Side-chain swaps in a minibinder against a fungal USP domain protein

The target was a USP domain-containing protein from the fungal family Fomitopsidaceae, possibly a single domain of it. Its site consisted mostly of beta strands, rich in aliphatic and aromatic side chains and bordered by loops.

Target sequence: MAFNVYQADNTKLGKNITVPTSQGQVDYQLVGVIYYGGHHFTCRIITPDGHIWMNDGRTMGGKCEYDGKVKVSEIDRLKSLGSRNMTVAVYLRVL

Starting binder sequence: MSVLEFLVIVRTPDGEARSFIVDIDASSRRKSAREAARALGEAISEYSPEVGQDLANALQVILEVVADLPESGGRSKERVREAAERARRRQ

The two are predicted to dock like this:
């Protein structure tokens, strides 16, 4: 299940992060971001090939809308989606 | 099959940052993703039940879609749309 292993600085968002653990360093890549505002969450999904998809179940009925390809110079645009700010970042372990 | 390990970093309404390790069983991706999303939504107790469920729904979409994608990323546009629709219909 879940446990607290990393105290992240949520004002910085990286495409990749490395987390030190008692058994060595673990690499992760960004695969999702969840935004909050107006008592509602929306999200972006980042596929391994760098393409971004948006989802808002309230307005899009569960559909995803394409949002372009992630670029290093544009990673900061993922800190918000419209008027909603990032509250959750989801990373997938890579090796 | 393999286990997909996710690191989930959350900033709660009180401003505290918390992190969680979430494992998804690749052999039962949808069920594993749904269960993990629900458990995490409940663990972040600072939200009302309705808002917590909405967080769980959003998280489930991400976990399920990513766990269901092939590594090469072939037809990801269609799979992402389908997975998101499946996740929302269950709510």
């Amino acid at each position: 299940m879940a446990f607290n292993v990393y105290q992240a600085d949520n004002t910085k968002l990286g495409k990749n992060i490395t987390v030190p653990t008692s058994q060595g360093q673990v690499d992760y890549q960004l695969v999702g971001v969840i935004y909050y505002g107006g008592h509602h969450f929306t999200c972006r999904i980042i596929t391994p090939d760098g393409h971004i998809w948006m989802n808002d179940g309230r307005t899009m009925g569960g559909k995803c809308e394409y949002d372009g390809k992630v670029k290093v110079s544009e990673i900061d645009r993922l800190k918000s989606l419209g008027s909603r700010n990032m509250t959750v970042a989801v990373y997938l372990r890579v090796l | 099959m393999s286990v997909l390990e996710f690191l989930v970093i959350v900033r709660t309404p009180d401003g505290e940052a918390r992190s969680f390790i979430v494992d998804i069983d690749a052999s039962s991706r949808r069920k594993s993703a749904r269960e993990a999303a629900r458990a995490l939504g409940e663990a972040i107790s600072e939200y009302s039940p309705e808002v917590g469920q909405d967080l769980a729904n959003a998280l489930q979409v991400i976990l399920e879609v990513v766990a269901d994608l092939p590594e090469s990323g072939g037809r990801s546009k269609e799979r992402v749309r389908e997975a998101a629709e499946r996740a929302r219909r269950r709510q």

The 91-residue binder paired its first strand with target residues Thr87 to Arg93 and laid its second and third helices across the neighbouring surface. All structures and outcomes described here were predicted by a model, and none was measured. Each mutant was built from and compared with the best design so far, called the parent.

For I21M/L59H/I62V, the prediction was that binding went down. Binder residue 21 lost its backbone hydrogen bond to target Ala2. In the second helix, His59 only grazed target Ile34, where leucine had packed, and the shorter Val62 traded target Gly32 for Ile45. Lost strand pairing or a polar ring facing a hydrophobic patch could each have been responsible.

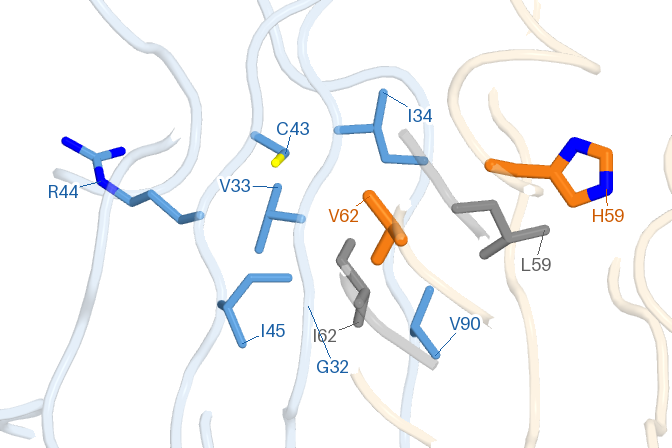
The I62V and L59H swaps near target Gly32, Ile34 and Val90, with old side chains gray, new ones orange and target residues blue. Only one of the repeated predictions is pictured each time, with dashes for its possible hydrogen bonds; a bond that most other predictions lack is treated as absent in the text.

With I9V/L63F/R88L made, the binder was predicted to bind about equally well, and the parent was kept. Binder Val9 gave up target Tyr6 but retained Tyr91 and the strand pairing, while Leu88 exchanged target Gly57 for Asn55. Binder Phe63, like the leucine before it, only brushed target Val90.

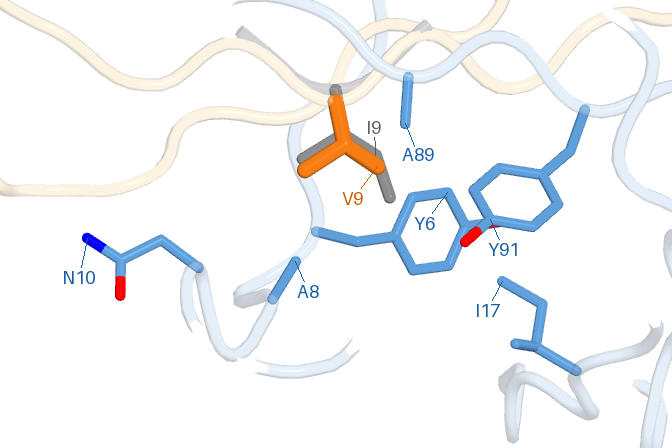
The I9V swap near target Tyr6, Ala89 and Tyr91.

After E5R/F6R/V51I, the modelled binder held the target more loosely than the parent did. Binder Glu5 had formed a salt bridge with target Arg93 and a hydrogen bond with target Tyr28; arginine kept neither, plausibly because like charges repel. Binder Arg6 also lost target Val31, Ile51 lost target Tyr36 and His39, and the binder shifted position.

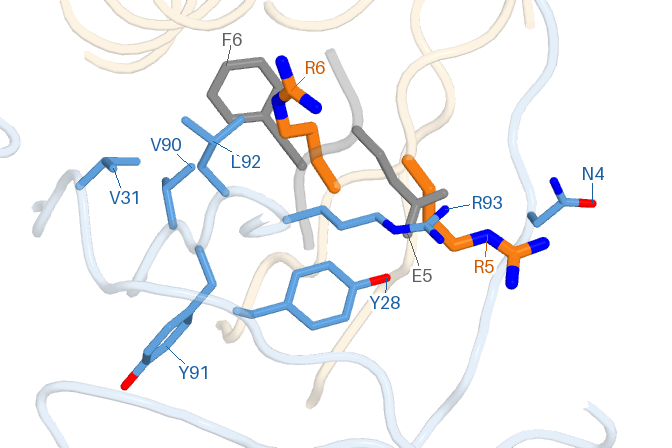
The E5R and F6R swaps near target Tyr28, Val31, Leu92 and Arg93.

Judged against the parent, E5Y/V8E/A17W conferred greatly diminished predicted binding. None of the new residues found a stable partner, and the binder moved, its Leu7 now pairing with target Ala89. A charge at binder position 8, formerly nestled against target Val90, may have helped push the strand out of register.

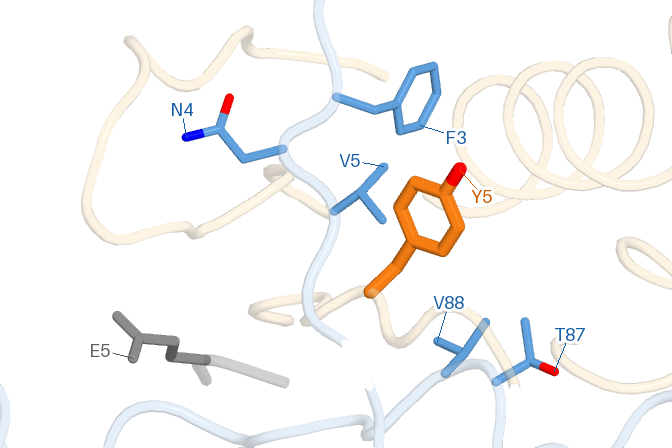
The E5Y swap, with the old binder overlaid on the new pose, near target Phe3, Asn4 and Thr87.

As a result of G41A, computed affinity held, and the parent stayed. Neither glycine nor alanine at this position in the first helix made lasting contact with the target.

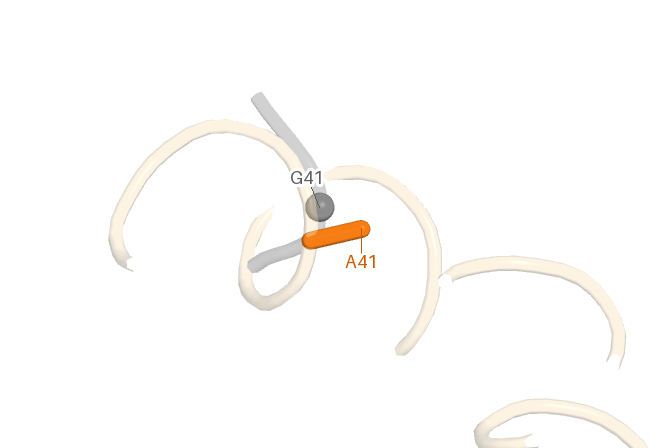
The G41A swap, with no target residue near enough to draw.

Introducing A17V/V66I/L69I raised the predicted affinity, and this mutant became the parent. In the second helix, Ile66 kept target Val31 and also reached Ile45, suggesting that its extra carbon covered more hydrophobic surface. Binder Ile69 still rested on target Thr47, and binder Val17 had no consistent partner. No swap was tested alone, so the credit belonged to the set.

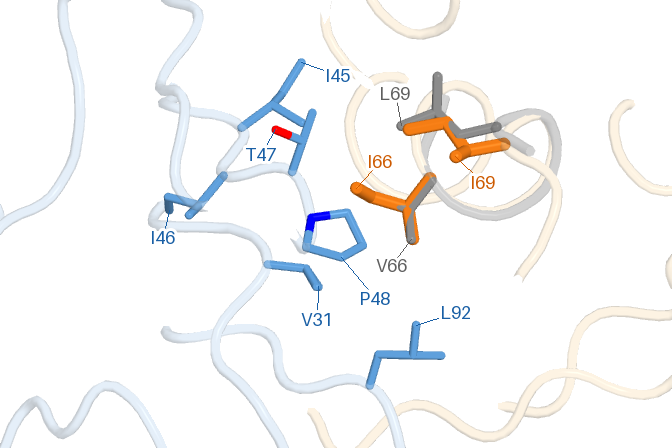
The V66I and L69I swaps near target Val31, Ile45 and Thr47.

The computed call for R11Y/D54E/I62M was that binding fell. Binder Asp54 had hydrogen-bonded to target His40 and the backbone of Phe41, and the longer glutamate made neither bond. Binder Met62 kept the partners of isoleucine and Tyr11 added packing, but the binder shifted, and its Val8 and Val10 came away from the target strand.

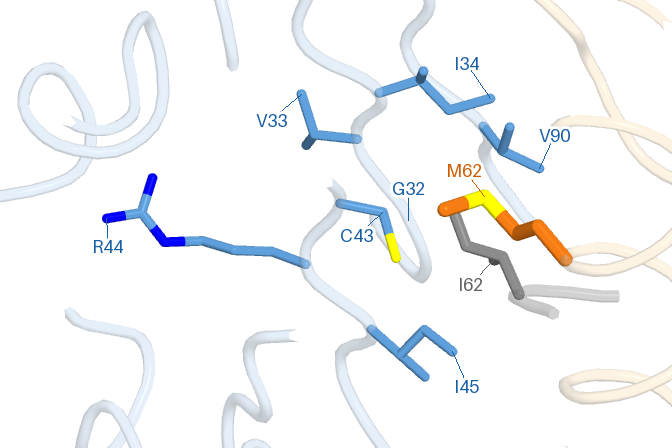
The I62M swap near target Gly32, Ile34, Cys43 and Val90.

Once A84I was made, the binder was expected to bind better, and the swap was carried forward. Alanine in the third helix had reached only target Cys64, whereas isoleucine also met target Ile45, Trp53 and Asn55. Nearby, binder Arg81 gained a hydrogen bond to the backbone of target Cys64. The larger hydrophobic side chain probably filled space that a methyl group had left open.

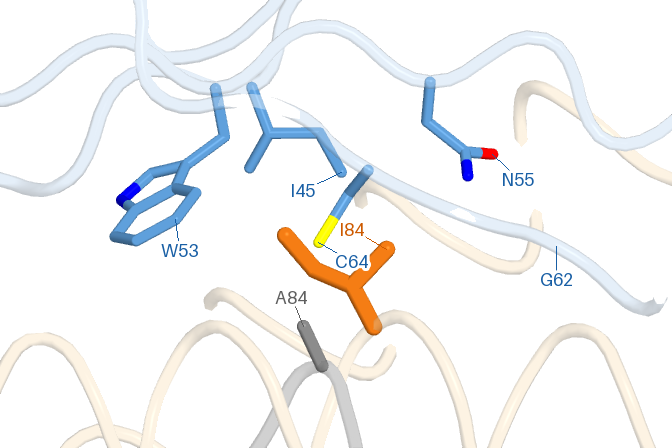
The A84I swap near target Ile45, Trp53, Asn55 and Cys64.

After L7F, the binder was predicted to hold on about as tightly as the parent, which was retained. Phenylalanine lay against target Tyr28 and paired with the backbone of target Tyr91 just as leucine had, so the ring apparently added little.

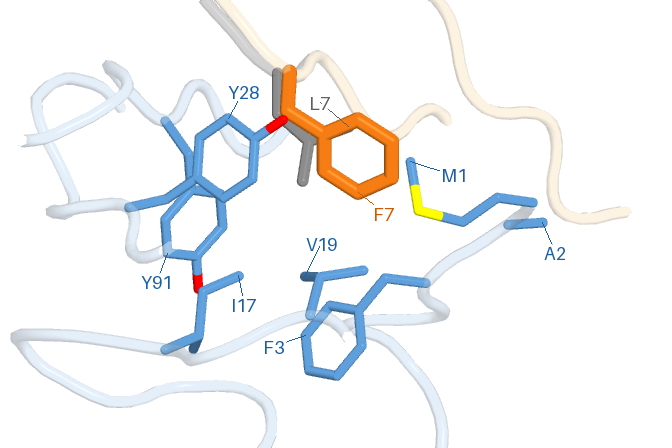
The L7F swap near target Tyr28 and Tyr91.

Relative to the parent, I9V/Y47V/L55M conferred diminished binding in the model. Shortening binder loop residue 47 removed its contact with target Phe41, although binder Met55 gained target Val88. Binder Val8 also slipped off target Val90. Because I9V had been tolerated in an earlier combination, the other swaps were the likelier cause.

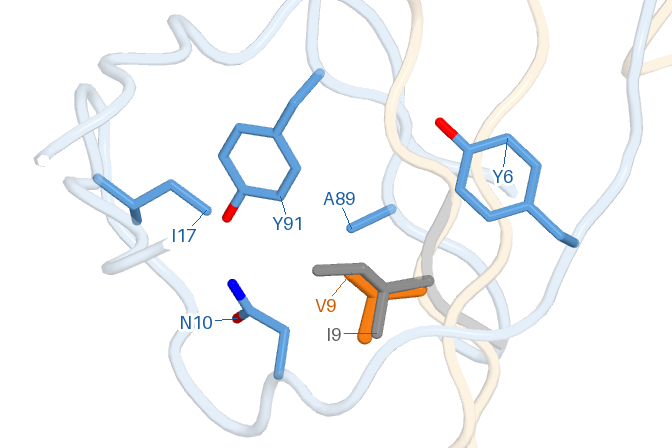
The I9V swap beside target Tyr6, Ile17 and Tyr91.

As a result of V17D/F20D/V61I, predicted affinity decreased. The new aspartates in the second strand picked up target Asn10 and Phe3, and binder position 61 remained marginal, so direct contacts did not explain the decline. Replacing phenylalanine with a charged residue may have unsettled the binder's own fold.

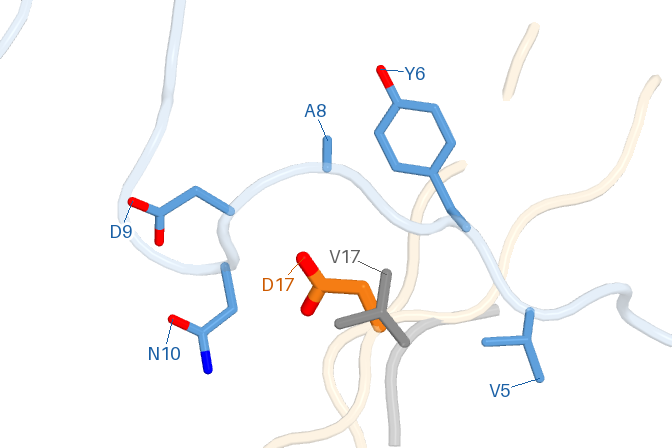
The V17D swap near target Ala8, Asp9 and Asn10.

Introducing R11K kept the computed affinity about level, and the parent was unchanged. Lysine lost the contacts with target Asn10 but preserved backbone pairing with target Thr87, which suggested that the arginine side chain contributed little.

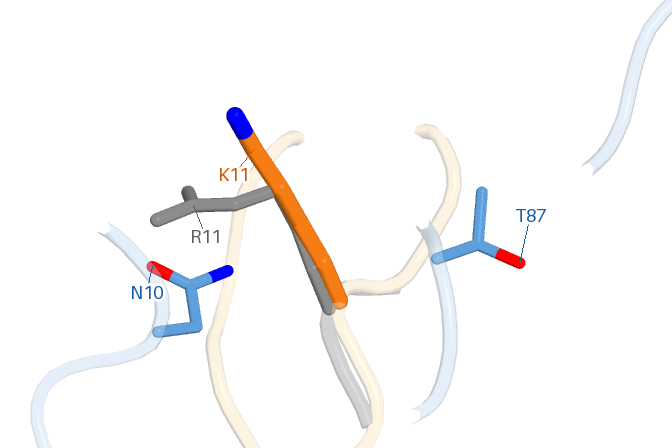
The R11K swap near target Asn10 and Thr87.

For F6L/I9F/R11Y, the model's call was that binding dropped. The smaller Leu6 held target Leu92 but lost Val31. Further along the binder strand, the new rings gained neighbours, including target Ile17 and Met86, while binder Val10 lost target Val88. Added bulk at one end apparently did not make up for the packing surrendered.

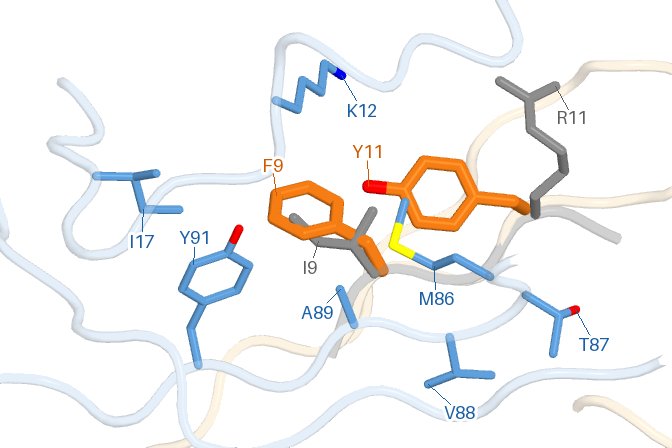
The I9F and R11Y swaps near target Ile17, Met86, Thr87 and Tyr91.

With V8A/V17I/I66K in place, the binder was predicted to bind worse. Its Ala8 no longer reached target Val90, and its Lys66 left target Val31 and Ile45 for Leu92, as might be expected of a charge facing a nonpolar patch. These losses probably outweighed the new contact between binder Ile17 and target Asn10.

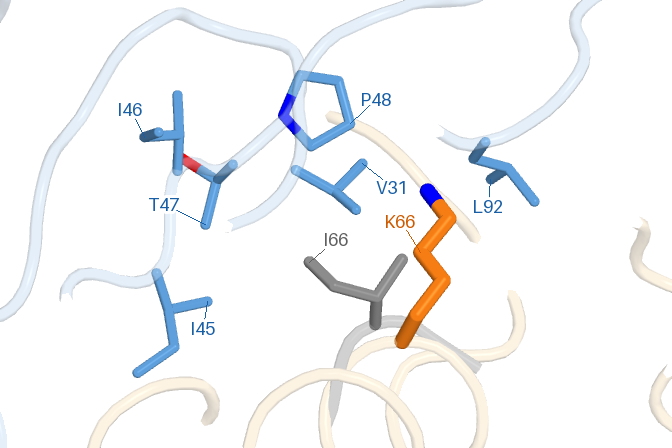
The I66K swap near target Val31, Ile45 and Leu92.

After L63S, the modelled binder held on far more loosely than the parent. Leucine had only skimmed target Val90, so direct contact hardly accounted for so large a drop. Binder Val8, Tyr47 and Arg81 lost interactions too. Since phenylalanine had been tolerated here in combination, a large hydrophobic residue probably supported the fold that presented the interface.

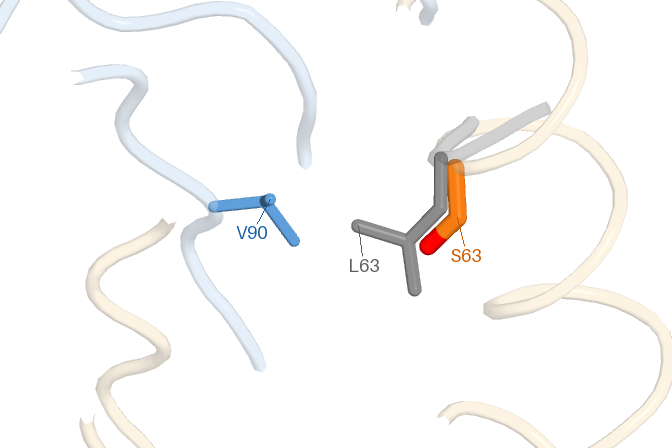
The L63S swap near target Val90.

Compared with the parent, L7T/V17T/V80L conferred weaker predicted binding. Binder Thr7 added a hydrogen bond to target Tyr28, Thr17 took over packing against target Asn10 from binder Arg11, and Leu80 kept target Thr47 and Trp53. The contacts offered no clear reason for the loss.

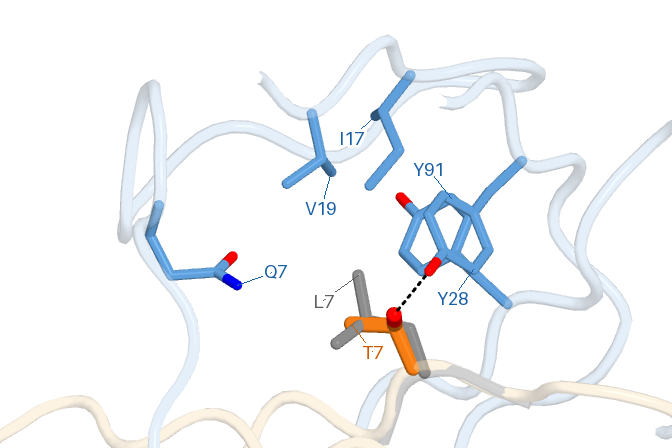
The L7T swap near target Val19, Tyr28 and Tyr91.

The best design overall carried A17V/V66I/L69I/A84I. It was predicted to bind far better than the starting binder, and its interface was modelled with confidence.

Final binder sequence: MSVLEFLVIVRTPDGEVRSFIVDIDASSRRKSAREAARALGEAISEYSPEVGQDLANALQVILEVIADIPESGGRSKERVREAIERARRRQ

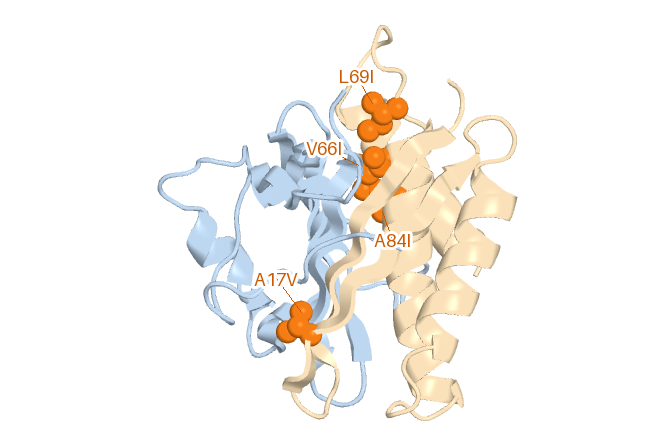
The whole final complex, with the target pale blue, the binder pale orange and side chains that differ from the start as orange spheres.

The predictions favored a binder whose first strand stayed paired with target Thr87 to Arg93. Along it, the best design set acidic Glu5 beside target Arg93, aromatic Phe6 against target Val31 and Leu92, and nonpolar Val8 on target Val90. Binder positions 7 and 11 accepted phenylalanine and lysine, respectively, without benefit.

In the helices, they favored a short hydrogen-bonding Asp54 near target His40, aliphatic residues at binder positions 55, 59 and 62 over target Ile34, and isoleucine at 66 between target Val31 and Ile45. The clearest preference was for binder Ile84 against target Ile45 and Trp53. Combinations that placed charges at binder positions 6, 8, 20 or 66, or reversed the charge at 5, were disfavored, though those swaps were never isolated. The firmest warning was against a small polar residue at binder position 63, which appeared to need hydrophobic bulk even though it scarcely met the target.